Designing an antibody Fv against Colletotrichum LSm6

The target is the U6 snRNA-associated Sm-like protein LSm6 from Colletotrichum: MENGNISQGEGKDPSSFLSDIIGNPVTVKLNSGVVYKGELQSVDGYMNIALEKTEEYVNGVKRRAYGDAFVRGNNVMYISADS

The starting Fv, numbered sequentially along its heavy (H:) and light (L:) chains, is: VH: DVQLQESGPSLVKPSQTLSLTCSVTGDSVTNYDWSWIRKFPGNRLEYMGYVYFSGSTDYNPSLKSRISITRDTSKNQYYLDLNSVTTEDTATYYCANASRNYWGQGTLVTVSA VL: DIVLTQSPATLSVTPGNSVSLSCRASQSVVMALHWYQQKSHESPRLLIKFASTLYSGIPSRFSGSGSGTDFTLSINSVETEDFGMYFCQQKLDEPWTFGGGTKLEIK

In silico complex, binder last:
């Protein structure tokens, strides 16, 4: 089982952090440098991530705006809560 | 609410270009990715391609040499051009953003001599 | 391309009975599998996203299950408005592909 990097959740274990942010806006950075911003619908122990209301950013510029996106966990560098 | 409406010819001769328009109301064509999807006789669905928020496009490789998707932001429309059609391109063509469940009603295009 | 195989091609059912429709992928799509319904003379509509999440406004008699390569759409107590075509779609790898469909018809 592979876990991705967790960047927010000071003082919490990673599983509590992820469960607390289900349904909330998140940022997911891929190993390629691509960034997704969306609402976290689900995440599993392999860091496979389902997002809703998803936007894709490349070099800080929004490139795609689409609804439902699925991100393979092995491509995930980190997930962080937005604000 | 968002509405999509396809328009264009219902009959196209082989070797010609099939050209369709999708008119979008209730939201801007620049806000989301917009796609063309077609349904063949026999009910097979095929994703044809997108025009992205940025204006870039991505096409199904099976169509890449023949397809062009463009948009006109001032008219709030996007377009399909499919070159060099054959009878195998006979299908119902939909404009869509399927993940938001936005679909046009579909338009049947028959390719026949 | 990832091939999705739906079975059966046609399923005849008496209203009130329950049915299950199958979608099998040629390689794992994890849970990036969605289900659509298309009734006669209508556009497709989204029923289930991410294998098991019911889309807003869809009746609870619809449910989805499975992961990896084997997926099922279940309709509990089929109603007369449920007859039509059902398609699965994968959105893990481009080009995003659809299954061949299952026709649900009255017995």
């Amino acid at each position: 089982m592979e876990n991705g990097n967790i960047s927010q959740g000071e003082g919490k274990d990673p599983s509590s952090f992820l469960s607390d942010i289900i349904g909330n806006p998140v940022t997911v950075k891929l190993n390629s440098g691509v960034v997704y911003k969306g609402e976290l619908q689900s995440v599993d122990g392999y860091m496979n991530i389902a997002l809703e209301k998803t936007e894709e950013y490349v070099n800080g510029v929004k490139r795609r705006a689409y609804g439902d996106a699925f991100v393979r966990g092995n491509n995930v560098m980190y997930i962080s809560a937005d604000s | 609410d968002v509405q999509l409406q396809e328009s264009g010819p219902s009959l196209v001769k082989p070797s010609q270009t099939l050209s369709l328009t999708c008119s979008v109301t209730g939201d801007s064509v620049t806000n989301y990715d917009w796609s063309w999807i077609r349904k063949f006789p026999g009910n097979r669905l095929e994703y044809m391609g997108y025009v992205y928020f940025s204006g870039s496009t991505d096409y199904n490789p099976s169509l890449k040499s023949r397809i062009s998707i463009t948009r006109d932001t001032s008219k709030n429309q996007y377009y399909l051009d499919l070159n060099s059609v054959t009878t195998e391109d006979t299908a119902t063509y939909y404009c869509a953003n399927a993940s938001r469940n936005y679909w046009g009603q579909g338009t049947l295009v028959t390719v026949s001599a | 391309d990832i091939v999705l195989t739906q079975s059966p091609a046609t399923l005849s059912v008496t209203p009130g009975n329950s049915v299950s429709l199958s979608c099998r992928a040629s390689q794992s799509v994890v849970m990036a599998l969605h289900w659509y319904q298309q009734k006669s003379h209508e556009s497709p509509r989204l029923l289930i996203k991410f294998a098991s999440t019911l889309y807003s406004g869809i009746p609870s008699r619809f449910s989805g299950s499975g992961s990896g390569t084997d997926f099922t759409l279940s309709i509990n107590s089929v109603e007369t408005e449920d007859f039509g075509m059902y398609f699965c779609q994968q959105k893990l790898d481009e080009p995003w592909t659809f299954g061949g469909g299952t026709k649900l018809e009255i017995k």

Every structure and binding change described here comes from computation, and none has been measured in the lab.

How would you describe the predicted impact of H:W34R and L:V30Y on binding? Result: positive, most likely, so this variant becomes the current lead. In CDR-L1, L:Val30 rests against Asn48 and Phe70 (residues without a prefix belong to the target). The longer tyrosine keeps both and reaches Arg72, plausibly because a ring suits aromatic and arginine neighbours. Elsewhere, H:Tyr52 picks up Arg63, and L:Lys91 gains a hydrogen bond to the Asp68 backbone. Position H:34 has no lasting target contact before or after, but the edits arrive together and neither can claim the credit.

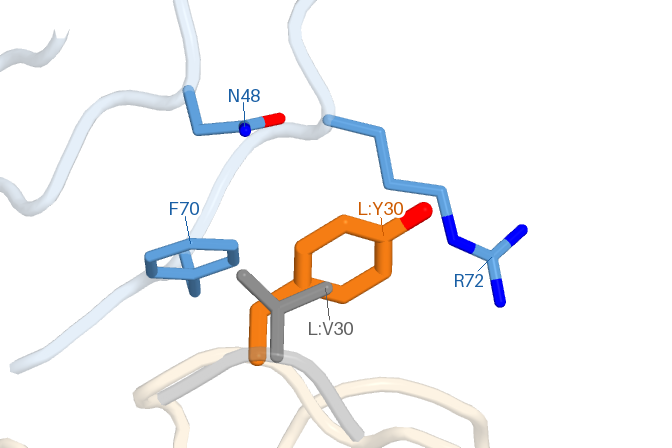
L:V30Y beside Asn48, Phe70 and Arg72, with the old side chain gray, the new one orange and the target's residues blue. In every panel, a dashed line is a polar contact in that particular model; the discussion ignores those that don't recur across predictions.

Is the H:Y52F variant predicted to bind the target more strongly? Result: no, it is predicted to bind more weakly. H:Tyr52 in CDR-H2 lies against Arg63 and Arg64. Phenylalanine retains only Arg64, and neighbouring H:Phe53 also loses Arg63. The hydroxyl may help seat the loop on this polar stretch of strand.

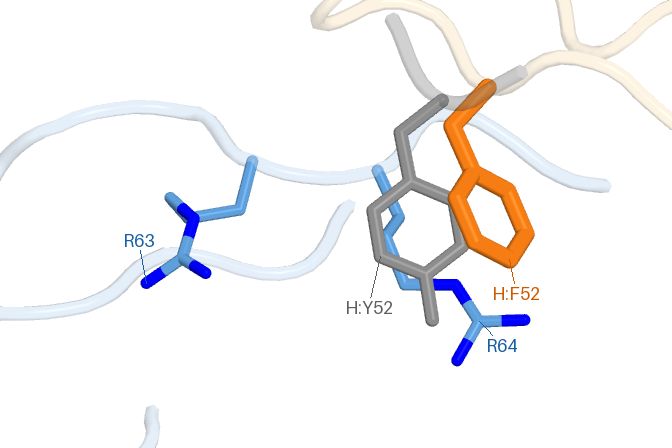
H:Y52F with the target's Arg63 and Arg64.

Is the L:Y30W variant predicted to be the better binder here? Result: no, predicted much worse. Tyrosine fits against Asn48, Phe70 and Arg72, whereas tryptophan leaves no reliable model of the complex. The double ring may be too bulky, though there are no trustworthy contacts to confirm it.

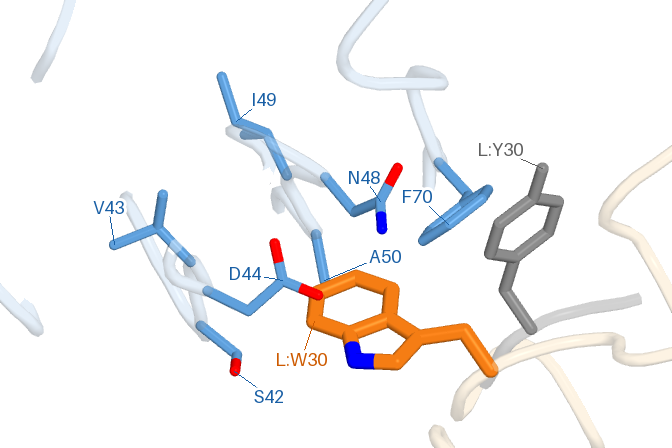
L:Y30W near target residues including Asp44, Asn48 and Phe70.

What do H:D33N, L:A32L and L:D93E together do to predicted binding? Result: they are expected to weaken it greatly. H:Asp33 in CDR-H1 forms a salt bridge with Arg64 and hydrogen bonds with the Ala65 backbone. In the variant the binder shifts, and the neutral asparagine only brushes Gly67 and Asp68. L:Leu32 still meets Phe70 as alanine does, but L:Glu93 drops the aspartate's salt bridge to Arg72. L:Met31 settles against Asn48 and Phe70 while CDR-H2 loses contacts along Lys62 to Arg64. The lost charge pairs are plausible causes, but the edits cannot be separated.

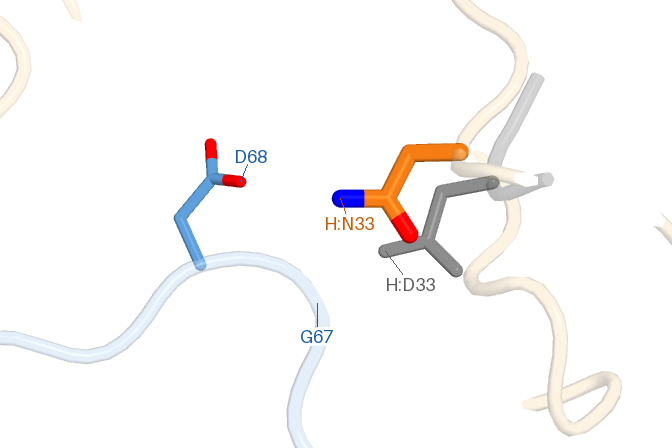
H:D33N near Gly67 and Asp68, with the old binder laid onto the new pose.

Is the H:Y52D variant expected to bind more strongly? Result: no, its predicted binding is far weaker. An acid beside two arginines sounds attractive, yet aspartate hardly reaches Arg63 and Arg64, where tyrosine lies against both. H:Asp33 loses its packing on Arg64 and a hydrogen bond to Ala65, and H:Ser54 loses its backbone pairing with Arg63. New L:Met31 contacts with Asp44 and Phe70 do not compensate. This position seems to need a ring's reach more than a charge.

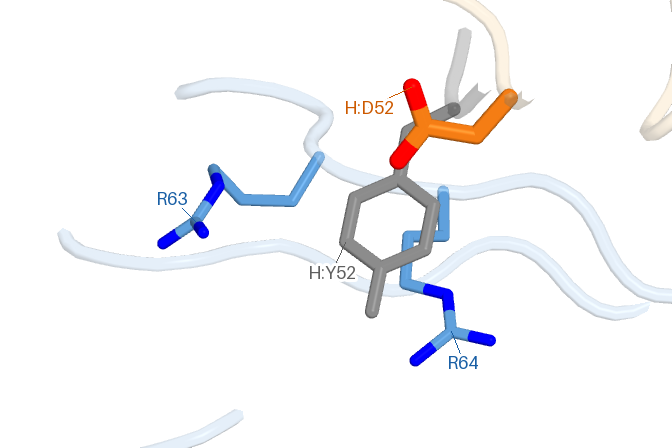
H:Y52D with the target's Arg63 and Arg64.

Is the variant with H:Y32I and H:Y52F predicted to be the better binder? Result: no, predicted much worse. No dependable pose emerges. H:Y52F alone costs less, which suggests that H:Y32I adds damage. Since H:Tyr32 only grazes Ala65, contacts do not explain this; its ring may support the loop that carries H:Asp33.

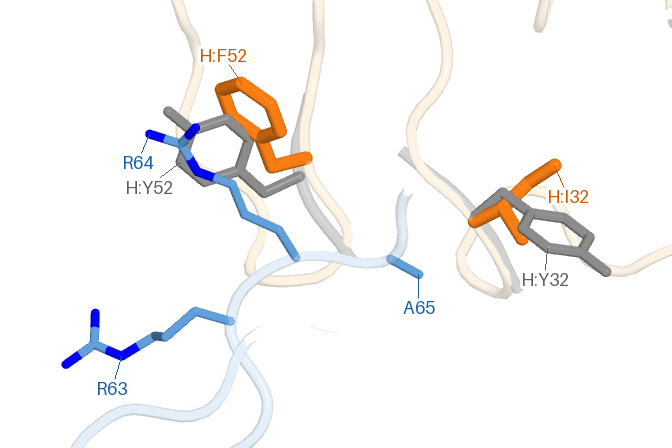
H:Y52F and H:Y32I near Arg63, Arg64 and Ala65.

How would you describe the modelled impact of H:Y32I, H:Y52F and H:S54N on binding? Result: strongly negative, most likely. H:Ser54 sits against Arg63 and hydrogen bonds to its backbone, while asparagine makes only glancing contact. H:Phe52 keeps Arg64 but not Arg63, and H:Ile32 merely skims Ala65, Tyr66 and Gly67. The heavy chain's modelled hold on this strand looks looser.

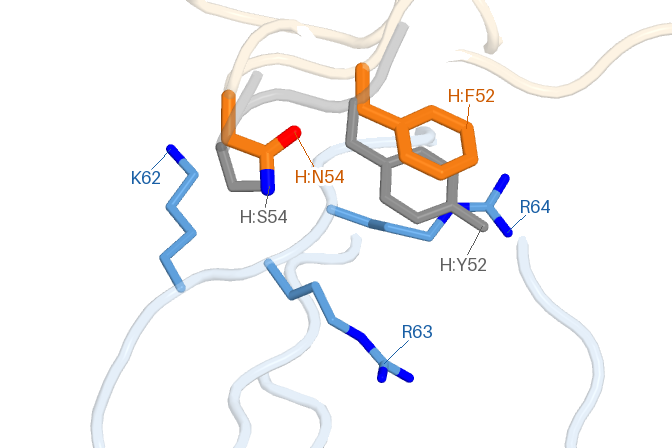
H:Y52F and H:S54N beside Lys62, Arg63 and Arg64.

Is the H:D33L variant predicted to bind the target more strongly? Result: no, it is expected to bind far more weakly, and cannot be placed with confidence. Here position H:33 changes alone. Leucine is close to aspartate in size, but its side chain can neither pair with Arg64 nor accept a hydrogen bond from the Ala65 backbone. Those polar interactions probably anchor the heavy chain.

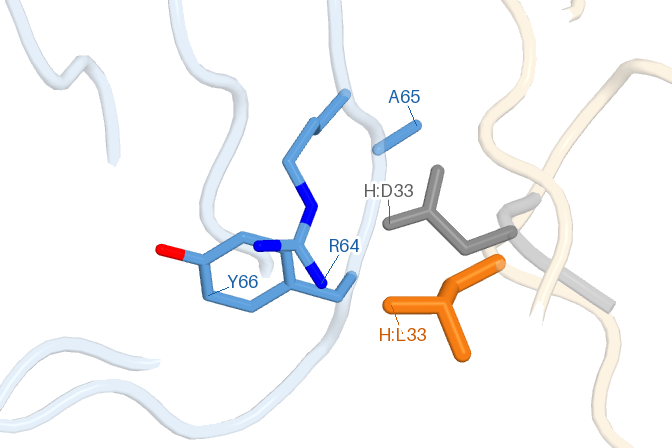
H:D33L near Arg64, Ala65 and Tyr66, with the variant laid onto the earlier design's pose.

Do H:D33N and L:L92S make a better predicted binder? Result: no, predicted much worse, with no reliable pose. Asparagine keeps aspartate's shape but removes the charge facing Arg64. In CDR-L3, serine removes most of a leucine side chain that covers Phe70 and Arg72. Either loss could be responsible.

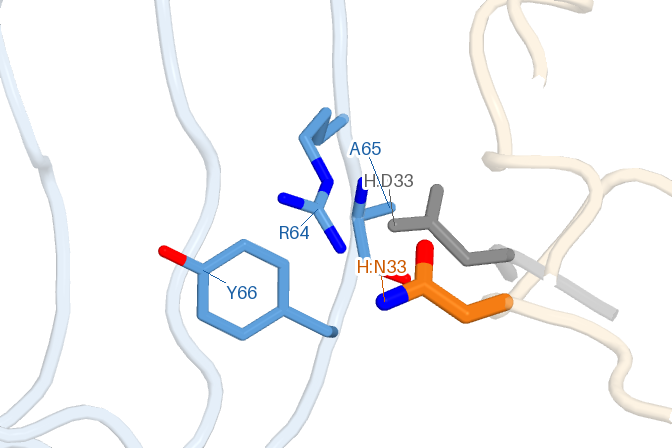
H:D33N near Arg64, Ala65 and Tyr66, with the variant laid onto the earlier design's pose.

What is the predicted effect of H:F53Y, H:S54H and L:D93P on binding? Result: strongly negative, leaving the binder's position uncertain. In the current lead, H:Phe53 runs along Lys62 to Ala65, H:Ser54 bonds to the Arg63 backbone, and L:Asp93 pairs with Arg72. Larger side chains may crowd the strand, while proline removes a charge and constrains CDR-L3. No single edit can be blamed.

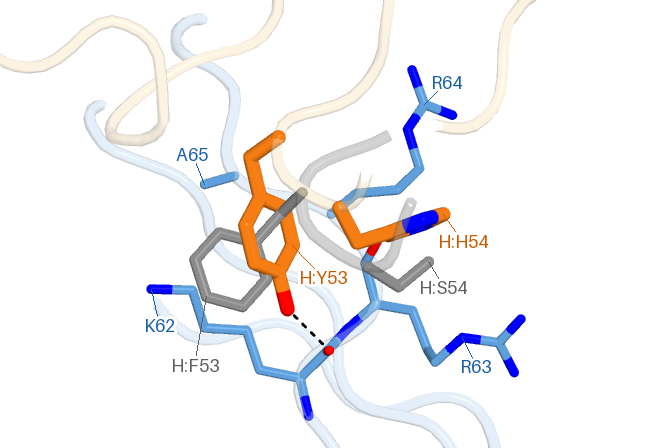
H:F53Y and H:S54H along the target's Lys62 to Ala65.

Is the variant with H:Y52F, H:S54N and L:M31T predicted to bind more strongly? Result: yes, its computed binding is stronger, and it becomes the current lead with all three edits. The contacts do not show why. H:Phe52 gives up Arg63, H:Asn54 trades serine's backbone bonds for a light touch on Lys62 and Arg63, and L:Thr31 grazes Phe70 just as methionine does. The same heavy-chain pair fares badly alongside H:Y32I, so its effect seems to depend on context. L:M31T may matter, but it is not tested alone.

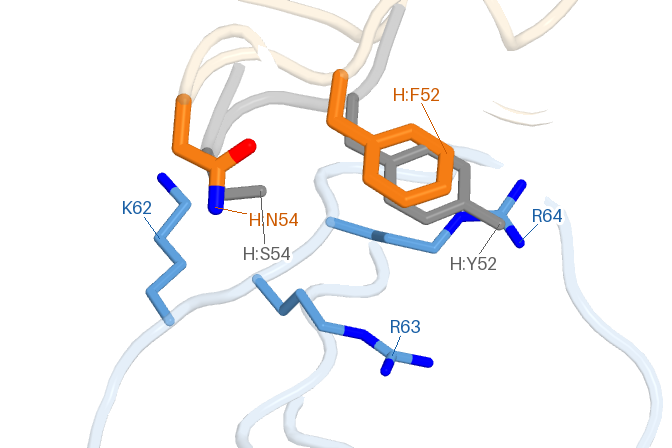
H:Y52F and H:S54N with the target's Lys62, Arg63 and Arg64.

Is the variant with H:D33S, L:K49L and L:F50W predicted to be the better binder here? Result: no, predicted much worse, without a credible pose. Serine cannot keep the salt bridge to Arg64, and leucine cannot replace those from the framework residue L:Lys49 to Glu52 and Asp68. Tryptophan also enlarges L:Phe50 in CDR-L2, which nestles among Gln41, Ala50, Leu51, Asp68, Ala69 and Phe70. Any of these disruptions might be enough.

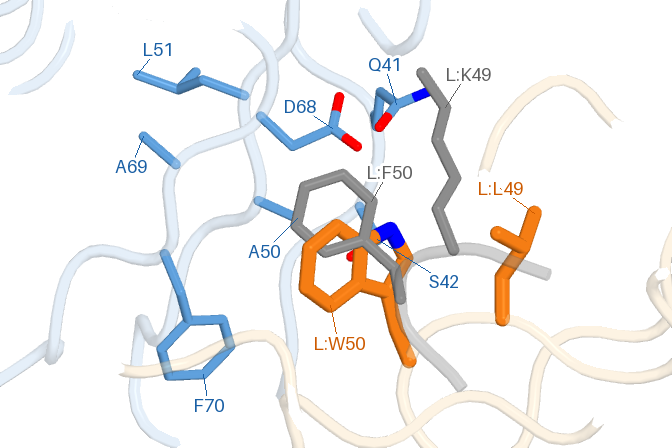
L:F50W and L:K49L near target residues including Gln41, Ala50, Asp68 and Phe70.

How would you describe the predicted impact of L:T53L on binding? Result: negative, most likely. L:Thr53 in CDR-L2 hydrogen bonds to Gln41, whereas leucine can only lean against it. H:Asn54 gains a bond to the Arg63 backbone, but H:Asp33 loses packing on Arg64, as does L:Trp96 on Tyr66. The amide of Gln41 seems better served by a polar partner.

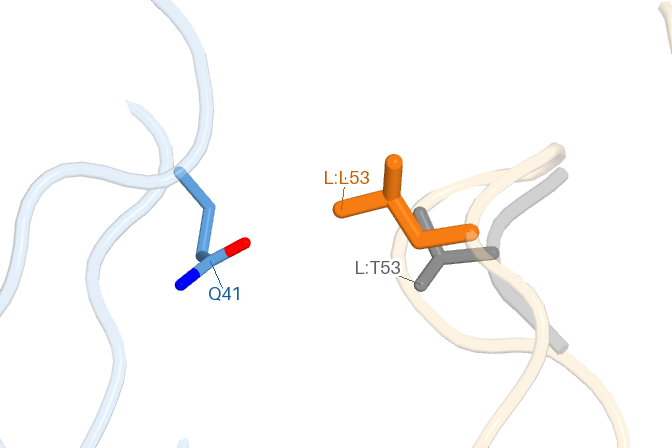
L:T53L beside the target's Gln41.

Is the L:E94F variant expected to bind the target more strongly? Result: no, it is predicted to bind far more weakly. L:Glu94 in CDR-L3 forms a salt bridge with Arg64, and phenylalanine finds no stable contact in its place. H:Asp33 also loses packing on Arg64 and a hydrogen bond to the Ala65 backbone. Acids from the two chains probably hold this arginine cooperatively.

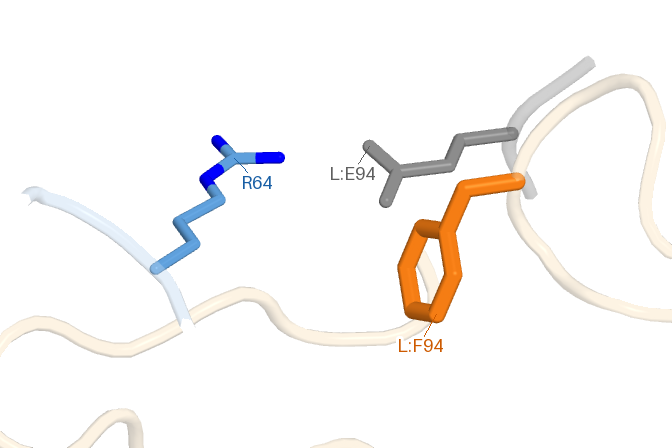
L:E94F beside the target's Arg64.

Is the L:F50K variant predicted to be the better binder? Result: no, predicted much worse, and the complex cannot be modelled reliably. Asp68 is nearby, but it already pairs with L:Lys49, and much of the phenylalanine's surroundings is nonpolar: Ala50, Leu51, Ala69 and Phe70. A flexible, charged chain is probably a poor substitute for a flat ring there.

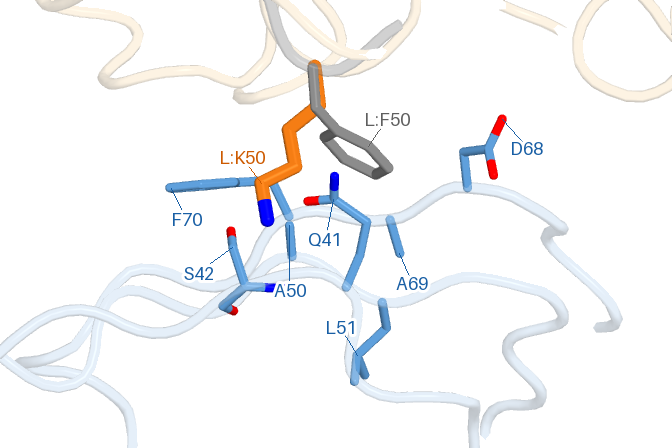
L:F50K near Gln41, Ala50, Leu51, Asp68, Ala69 and Phe70, with the variant laid onto the earlier design's pose.

How are H:Y50H and L:A32G expected to affect binding? Result: very negatively, with no convincing pose. Glycine removes the methyl group that L:Ala32 sets against Phe70 and may loosen CDR-L1. H:Tyr50 has no persistent target contact in the current lead, though it could support CDR-H2. The share of each edit is unknown.

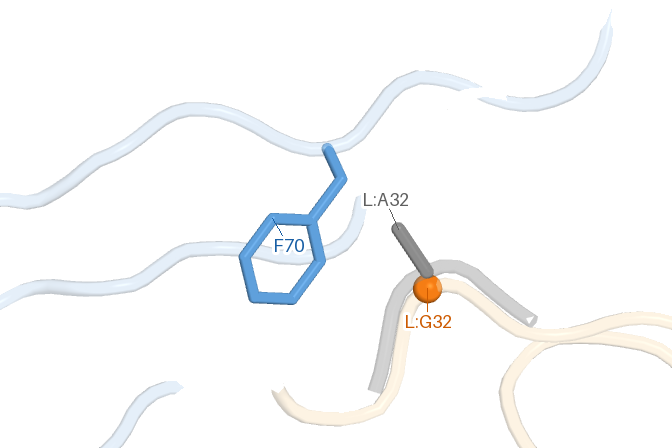
L:A32G beside the target's Phe70.

Is the variant with H:D33S and L:T53H predicted to bind more strongly? Result: no, its computed binding is far weaker, and its placement is uncertain. Serine again removes the charge that meets Arg64, and histidine puts a bulkier ring where threonine bonds to Gln41. The outcome matches the other H:Asp33 replacements, so it says little about histidine itself.

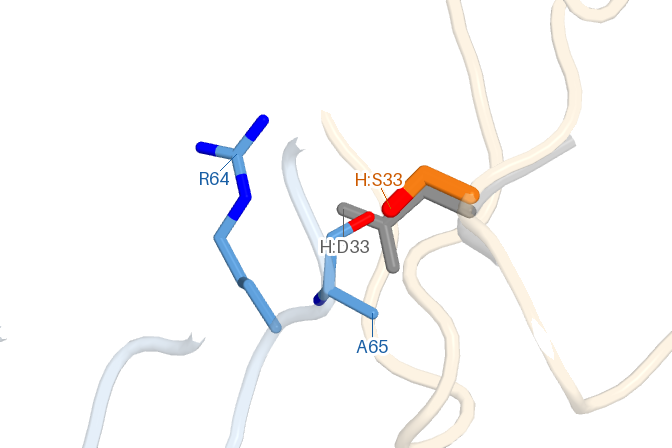
H:D33S near Arg64 and Ala65, with the variant laid onto the earlier design's pose.

Is the H:F53V variant predicted to be the better binder here? Result: yes, predicted better, and it becomes the current lead. Phenylalanine lies against Lys62, Arg63 and Arg64. Valine contacts Lys62, Arg64 and Ala65, and forms a backbone-to-backbone hydrogen bond with Arg63, as H:Asn54 now does too. H:Asp33 and H:Ser99 gain Tyr66, although L:Phe50 loses Phe70. The smaller, beta-branched side chain probably lets CDR-H2 draw close enough to pair with the target's strand.

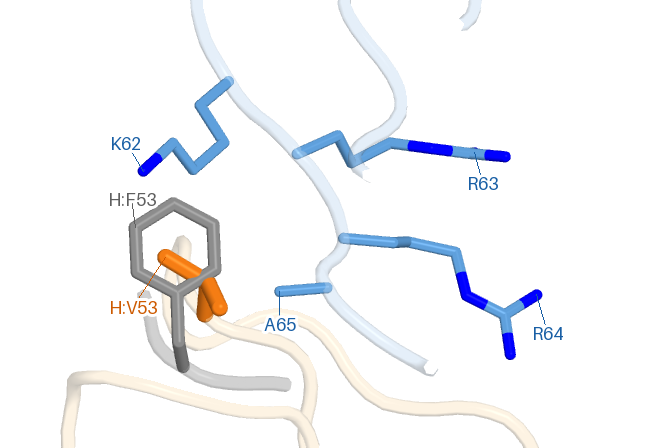
H:F53V along Lys62, Arg63, Arg64 and Ala65.

This variant is the best overall. It carries H:W34R, H:Y52F, H:F53V, H:S54N, L:V30Y and L:M31T, and is predicted to bind far better than the starting Fv, through a confidently modelled interface.

Its sequence is: VH: DVQLQESGPSLVKPSQTLSLTCSVTGDSVTNYDRSWIRKFPGNRLEYMGYVFVNGSTDYNPSLKSRISITRDTSKNQYYLDLNSVTTEDTATYYCANASRNYWGQGTLVTVSA VL: DIVLTQSPATLSVTPGNSVSLSCRASQSVYTALHWYQQKSHESPRLLIKFASTLYSGIPSRFSGSGSGTDFTLSINSVETEDFGMYFCQQKLDEPWTFGGGTKLEIK

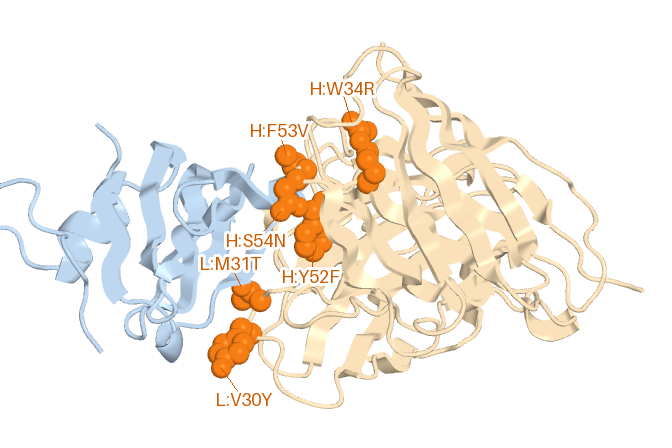
The whole final complex, with the target pale blue, the binder pale orange and side chains that differ from the start as orange spheres.

So what does this target want from a binder? Along the strand from Lys62 to Tyr66, the predictions favor acids at H:33 and L:94 to hold Arg64, an aromatic ring at H:52, and a compact valine at H:53 that appears to allow backbone pairing with Arg63. Around Phe70 and Arg72, they favor tyrosine at L:30, along with the retained L:Ala32, L:Leu92 and L:Asp93, although those last three are only ever changed alongside other edits. Across Gln41, Ala50, Glu52 and Asp68, they favor phenylalanine at L:50 and a hydrogen-bonding threonine at L:53, with L:Lys49 supplying the positive charge.

They disfavor removing either acid from Arg64, putting a charge in place of the rings at H:52 or L:50, enlarging L:30 to tryptophan, and swapping L:Thr53 for leucine. Even H:Tyr32, which hardly meets the target, seems worth keeping.